The target is a bacterial dTTP/UTP pyrophosphatase.

Target sequence: MILASKSPRRKALLEELKWEFLVVEANIDEDRPAHLVKKEHAEYLSIKKAAAILIDSERDIVVAADTVVYLGESHLGKPENLPEARTMLNSLSGKRHEVITGVTMRTLRRTITFSCVTEVQFAILSKDDIETYIEEYNPYDKAGSYGIQELITPDGERIGPLKIDKVVGSYTNVMGLPINELQGEMKGFSIPK

Starting minibinder: MKYWSKFYVGGQNYTLEVDEEEVEIYNKDEDRFKEIAAEALKAFFGPDVDFKSISNISFEEIQ

Every structure and outcome here comes from computational prediction, and none has been measured.

Is a candidate with Y14I and F45T predicted to improve on the starting design, our first baseline? Tyr14, on the binder's second strand, rests against target Ile112, Phe114 and Met186, while Phe45, on its second helix, meets target Met105 and Phe114.

Result: No, a large step backward. The binder can no longer be placed reliably on the target. Removing two aromatic rings probably leaves a hydrophobic patch poorly covered, though their shares of the loss cannot be separated.

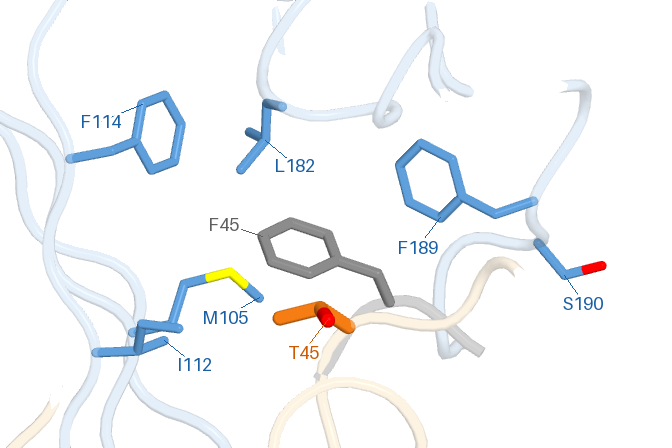
F45T overlaid on the baseline pose, with the old side chain gray, the new one orange, and target residues including Met105, Ile112 and Phe114 blue. In every panel, a dashed line is a polar contact in that particular model; the text follows the consensus of the predictions, so the two can differ.

Does L41M help or hurt predicted binding? Leu41 sits on the binder's second helix and touches target Ile112.

Result: It helps, and this candidate becomes the baseline. Met41 lies against target Met186 instead, perhaps because its longer, more flexible side chain reaches another part of the hydrophobic surface.

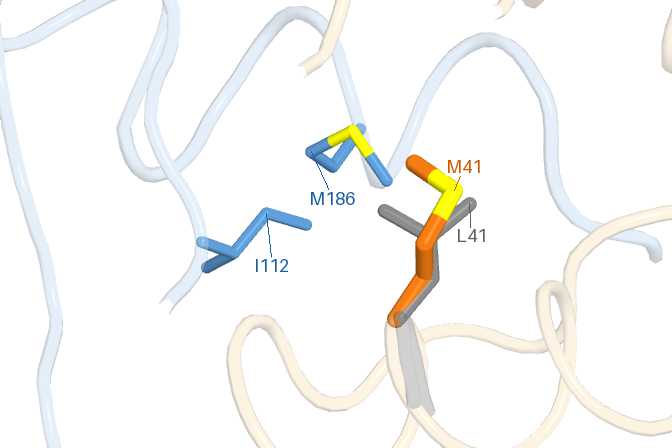
L41M with target Ile112 and Met186.

What binding outcome should we expect from F45Y with V49F? Binder Phe45 now contacts target Met105, Ile112, Phe114 and Met186, while Val49, in the following loop, only grazes target Met186 and Ser190.

Result: Predicted to be much impaired, with no dependable bound arrangement. A hydroxyl may be costly to bury among nonpolar side chains, or the new ring at position 49 may crowd the interface.

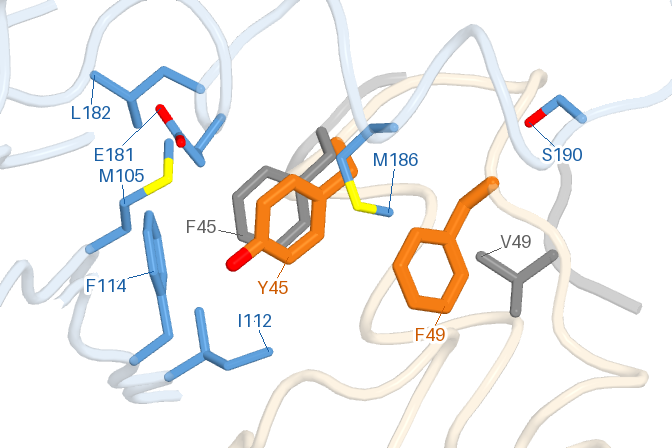
F45Y and V49F overlaid on the baseline pose, near target Met105, Phe114, Met186 and Ser190.

How would you characterise the combined effect of Q12S, Y14R, K42N and F44V? On the binder's second strand, Gln12 touches target Phe114 and hydrogen-bonds to the backbone of target Ser115, and Tyr14 covers target Ile112, Phe114 and Met186. On its second helix, Lys42 has no lasting contact, while Phe44 spans target Met105 to Thr107 and Arg110 to Ile112.

Result: Strongly unfavourable for predicted binding. No convincing complex emerges. Shrinking Phe44 and putting a charge in place of Tyr14 are plausible causes, but no single edit can be blamed.

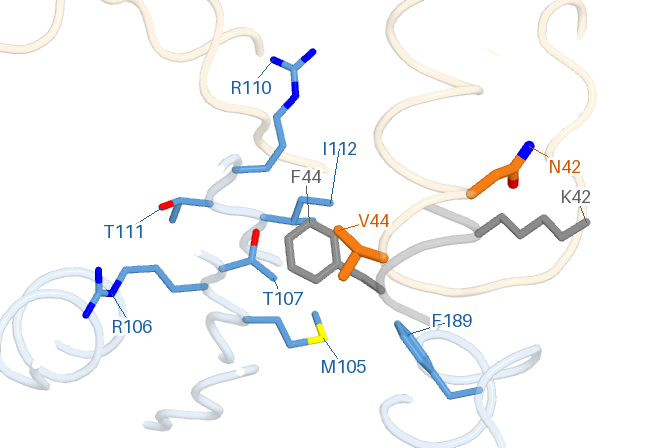
F44V and K42N, with target residues including Met105, Arg110 and Ile112.

Is K28E predicted to be an improvement on the baseline? Lys28, on the binder's first helix, has no regular partner on the target.

Result: No, roughly equal, and the edit is not kept. Glu28 also stays clear of the target, which probably explains why reversing the charge matters so little.

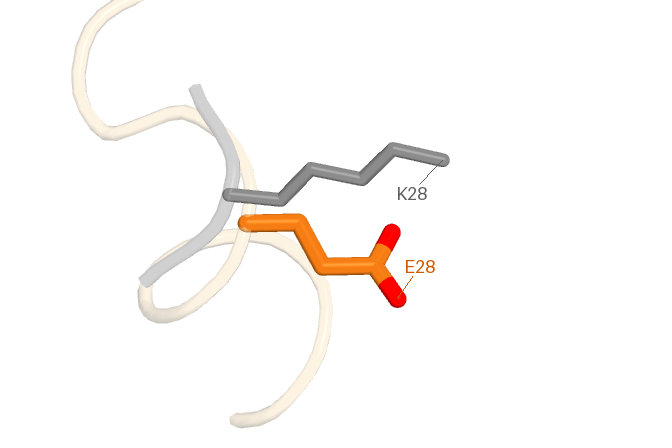
K28E, with no target residue close enough to draw.

Does Q12R on its own help or hurt? It replaces the binder glutamine that leans on target Phe114 and bonds to the backbone of target Ser115.

Result: It hurts predicted binding badly, leaving the binder's placement uncertain. In this baseline, the longer, charged side chain may be unable to settle where glutamine fits.

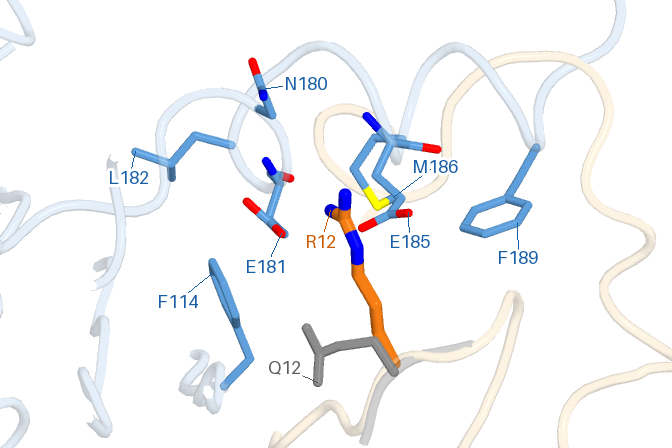
Q12R overlaid on the baseline pose, near target Phe114, Glu181 and Glu185.

What is the expected outcome of E17K? Binder Glu17, on the second strand, hydrogen-bonds through its backbone to target Arg110 and Thr111, and also rests against that threonine.

Result: Binding is expected to be severely impaired, and no reliable complex is found. Lysine could make the same backbone bonds, so the side chain is the suspect: it removes a carboxylate and brings positive charge near target Arg109 and Arg110.

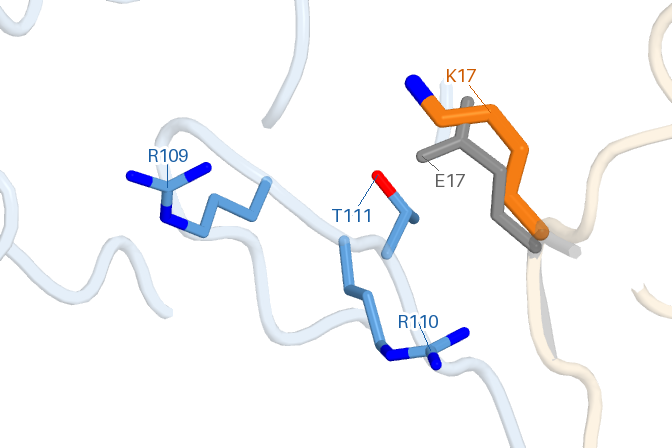
E17K overlaid on the baseline pose, beside target Arg109, Arg110 and Thr111.

What effect does E22K have? Glu22, on the binder's first helix, forms a salt bridge with target Arg110.

Result: Very unfavourable, as modelled binding suffers and the binder has no clear seat. An attraction presumably becomes a repulsion. Unlike position 28, this charge has a partner across the interface.

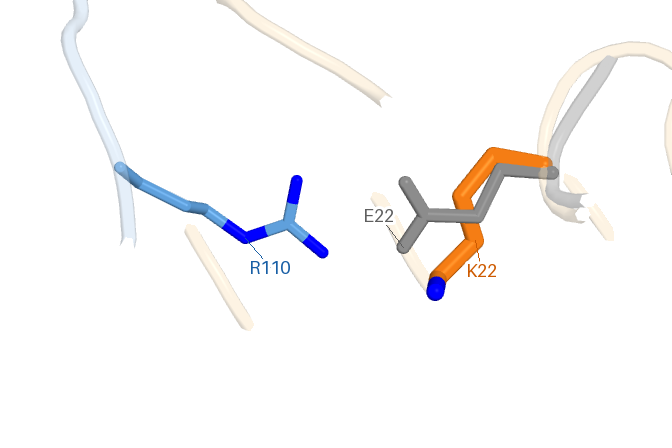
E22K overlaid on the baseline pose, with target Arg110.

Would you expect F44R to improve on the baseline? The ring of binder Phe44 lies across two target strands, touching Met105, Arg110 and Ile112 among others.

Result: No, the prediction is a large step backward, without a trustworthy bound position. Arginine probably fits poorly in a space suited to a phenyl ring, and it adds positive charge beside target Arg106 and Arg110.

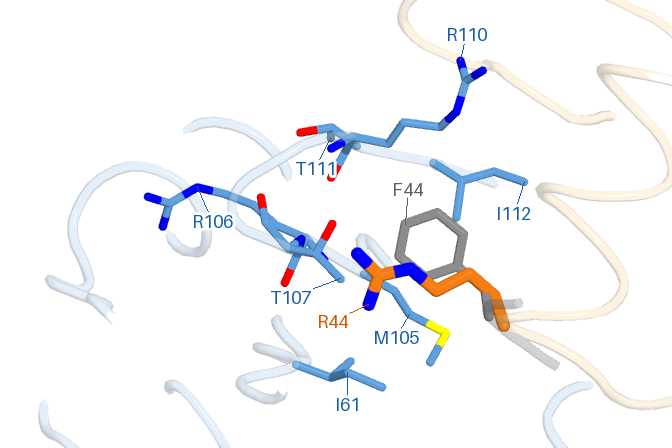
F44R overlaid on the baseline pose, near target Met105, Arg106, Arg110 and Ile112.

Does S53T help or hurt? Ser53 lies in a binder loop and makes no sustained contact with the target.

Result: It helps predicted binding and joins L41M in the baseline. Thr53 does not engage the target either, but binder Met41 and Pro47 both gain contact with target Phe189. The effect may be indirect, through the shape of the loop, though the contacts do not show how.

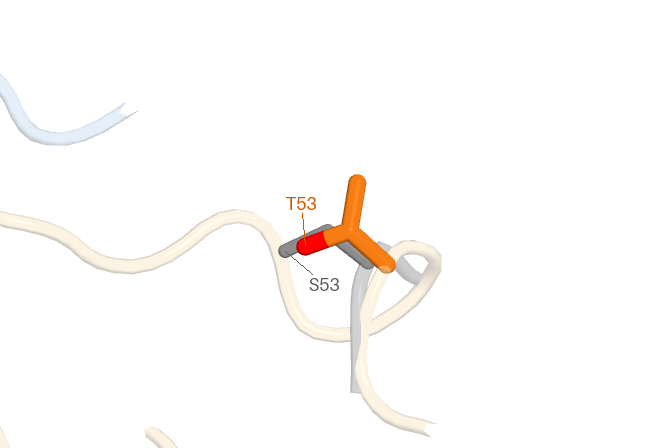
S53T, with no target residue within drawing distance.

What should we expect from W4T, F44L, F45L and P47S together? Trp4, on the binder's first strand, touches target Ile47 and Thr111. Binder Phe44 and Phe45 share target Met105 and Ile112 among their partners, and binder Pro47, in a loop, meets target Gly184 and Phe189.

Result: Predicted binding is far weaker, with no credible bound arrangement. Leucine preserves hydrophobic character but not the breadth of a ring, and losing three aromatics at once probably strips away too much packing. The individual costs are unresolved.

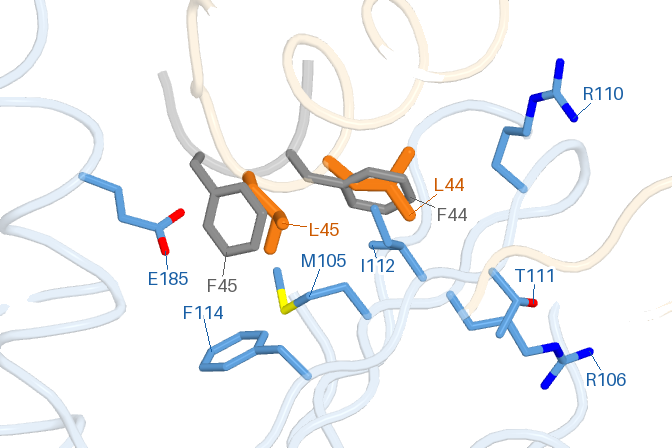
F44L and F45L, with target residues including Met105, Ile112 and Phe114.

How would you describe the effect of F44W, which keeps an aromatic side chain? Binder Phe44 currently contacts target Met105, Arg106, Thr107, Arg110 and Ile112.

Result: Sharply unfavourable for computed binding. The complex is again poorly defined, perhaps because the larger indole does not fit. Taken with F44R, this suggests that the site selects for size and shape as well as hydrophobicity.

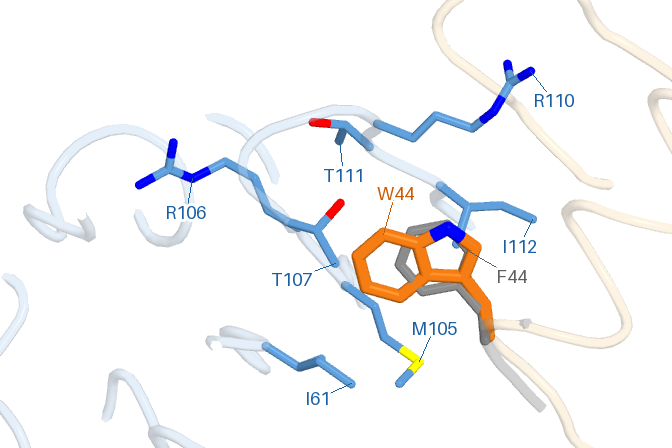
F44W overlaid on the baseline pose, near target Met105, Thr107, Arg110 and Ile112.

Is a candidate with V9G and Q12R predicted to beat the baseline? Val9, on the binder's first strand, has no persistent target contact, while binder Gln12 still touches target Phe114 and bonds to target Ser115.

Result: Yes, an improvement, and both edits are carried forward. Gly9 stays off the target, while Arg12 lies against target Phe114 and Glu181, giving up the Ser115 bond. Binder Tyr14, Met41 and Phe44 lose touch with target Met186, Phe189 and Arg106, respectively.

Recall that Q12R alone does badly. Glycine may loosen the neighbouring strand enough for arginine to reach the acidic Glu181, but the baseline has also acquired S53T since then, so either change could be what accommodates it.

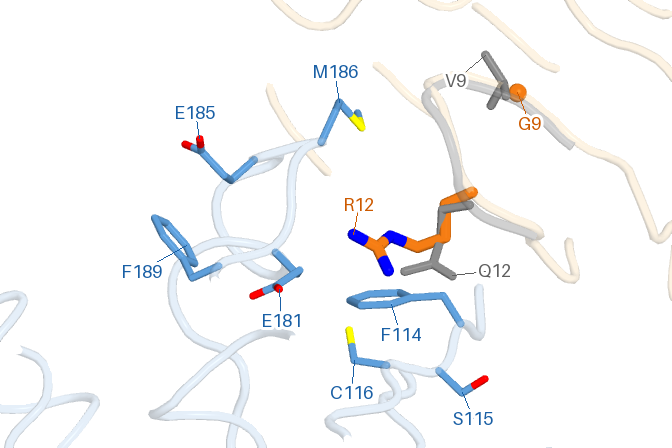
Q12R and V9G, with target residues including Phe114, Ser115 and Glu181.

Do M1K, K28E, M41L and P47L together help or hurt? Binder Met41 now touches target Ile112, whereas binder Met1, Lys28 and Pro47 have no stable target contact in this baseline.

Result: They help predicted binding, and all four enter the baseline. Leu47 reaches target Gly184, the restored Leu41 only brushes target Ile112, and Lys1 and Glu28 remain unengaged. Binder Arg12 gains a hydrogen bond to the backbone of target Ser115, while binder Ala40 loses contact with target Arg110. The new loop contact may contribute, but it is not tested alone. Evidently the design can advance without Met41.

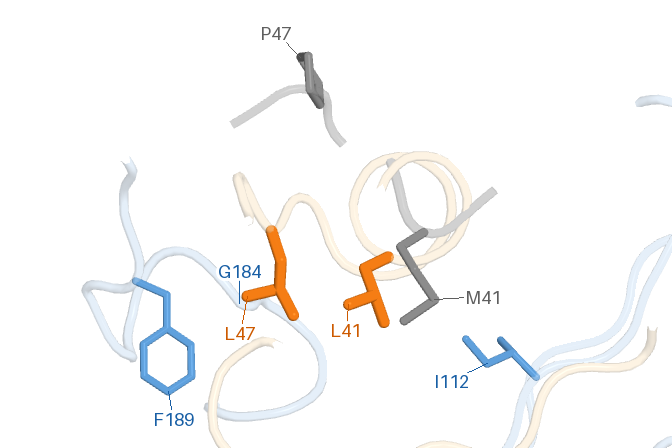
M41L and P47L with target Ile112, Gly184 and Phe189.

What outcome do you expect from F45Y with D50I? Binder Phe45 sits among target Met105, Ile112, Phe114 and Leu182, while Asp50, in a binder loop, has no consistent target partner.

Result: Modelled binding is greatly impaired, with no well-defined complex. Both candidates containing F45Y fare poorly, which suggests that the hydroxyl is unwelcome in this nonpolar site, although each carries a second edit that could be responsible.

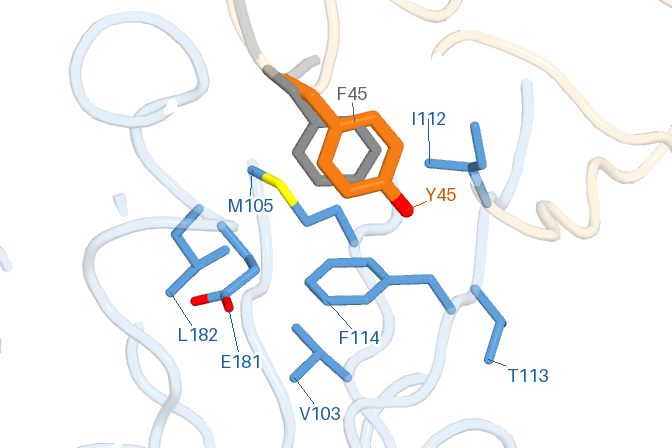
F45Y overlaid on the baseline pose, near target Met105, Ile112, Phe114 and Leu182.

How would you characterise W4S? The indole of binder Trp4 bridges target Ile47, on a helix, and target Thr111, on a strand.

Result: Highly unfavourable for predicted binding. Ser4 keeps no hold on the target, and binder Glu17 loses its packing against target Thr111 and its side-chain hydrogen bond to that residue's backbone. Tryptophan probably both covers the target surface and steadies its neighbour.

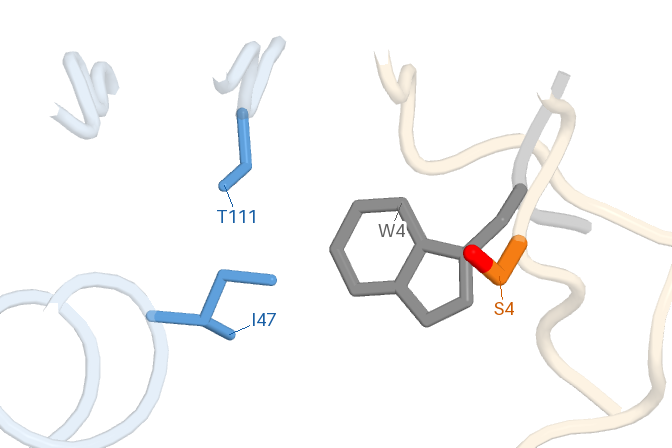
W4S with target Ile47 and Thr111.

Is E17F predicted to improve on the baseline? Besides its backbone bonds to target Arg110 and Thr111, binder Glu17 rests on that threonine and bonds to its backbone through the carboxylate.

Result: No, a large step backward. Phe17 retains the backbone bonds and the packing but cannot make the side-chain bond. Binder Arg12 also loses its bond to target Ser115, and binder Phe45 and Leu47 part from target Leu182 and Gly184. Together with E17K, this suggests that the carboxylate helps seat the strand.

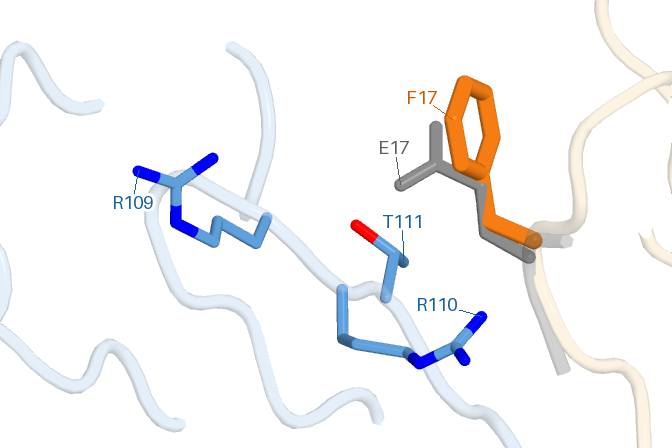
E17F with target Arg109, Arg110 and Thr111.

The best design overall is therefore the baseline reached with M1K, K28E, M41L and P47L. It differs from the start by M1K, V9G, Q12R, K28E, P47L and S53T, is predicted to bind far better, and has a confidently modelled interface.

Final sequence: KKYWSKFYGGGRNYTLEVDEEEVEIYNEDEDRFKEIAAEALKAFFGLDVDFKTISNISFEEIQ

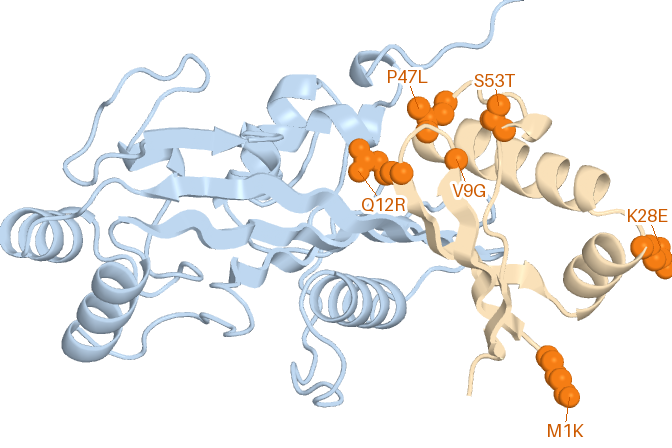
The whole final complex, with the target pale blue, the binder pale orange and the side chains that differ from the start as orange spheres.

So what does this target want from a binder? The predictions favour a strand that pairs with the target's own, with binder Thr15 and Glu17 bonded backbone to backbone with target Thr113 and Thr111. Around it they favour broad hydrophobic side chains: binder Trp4 over target Ile47 and Thr111, binder Tyr14 and Leu16 against target Ile112, and binder Phe44 and Phe45 across the patch of target Met105, Ile112 and Phe114.

At the edges they favour complementary charges, with binder Glu17 and Glu22 near target Arg110. Binder Arg12 forms a salt bridge with target Glu181, but succeeds only in candidates that also carry Gly9 and Thr53. Binder positions 28 and 41 allow some freedom, and a leucine at 47 is compatible with the best result.

The predictions argue against shrinking the aromatic residues, putting arginine or tryptophan at position 44, replacing Glu17, reversing the charge of Glu22 and, less certainly, adding a hydroxyl to Phe45.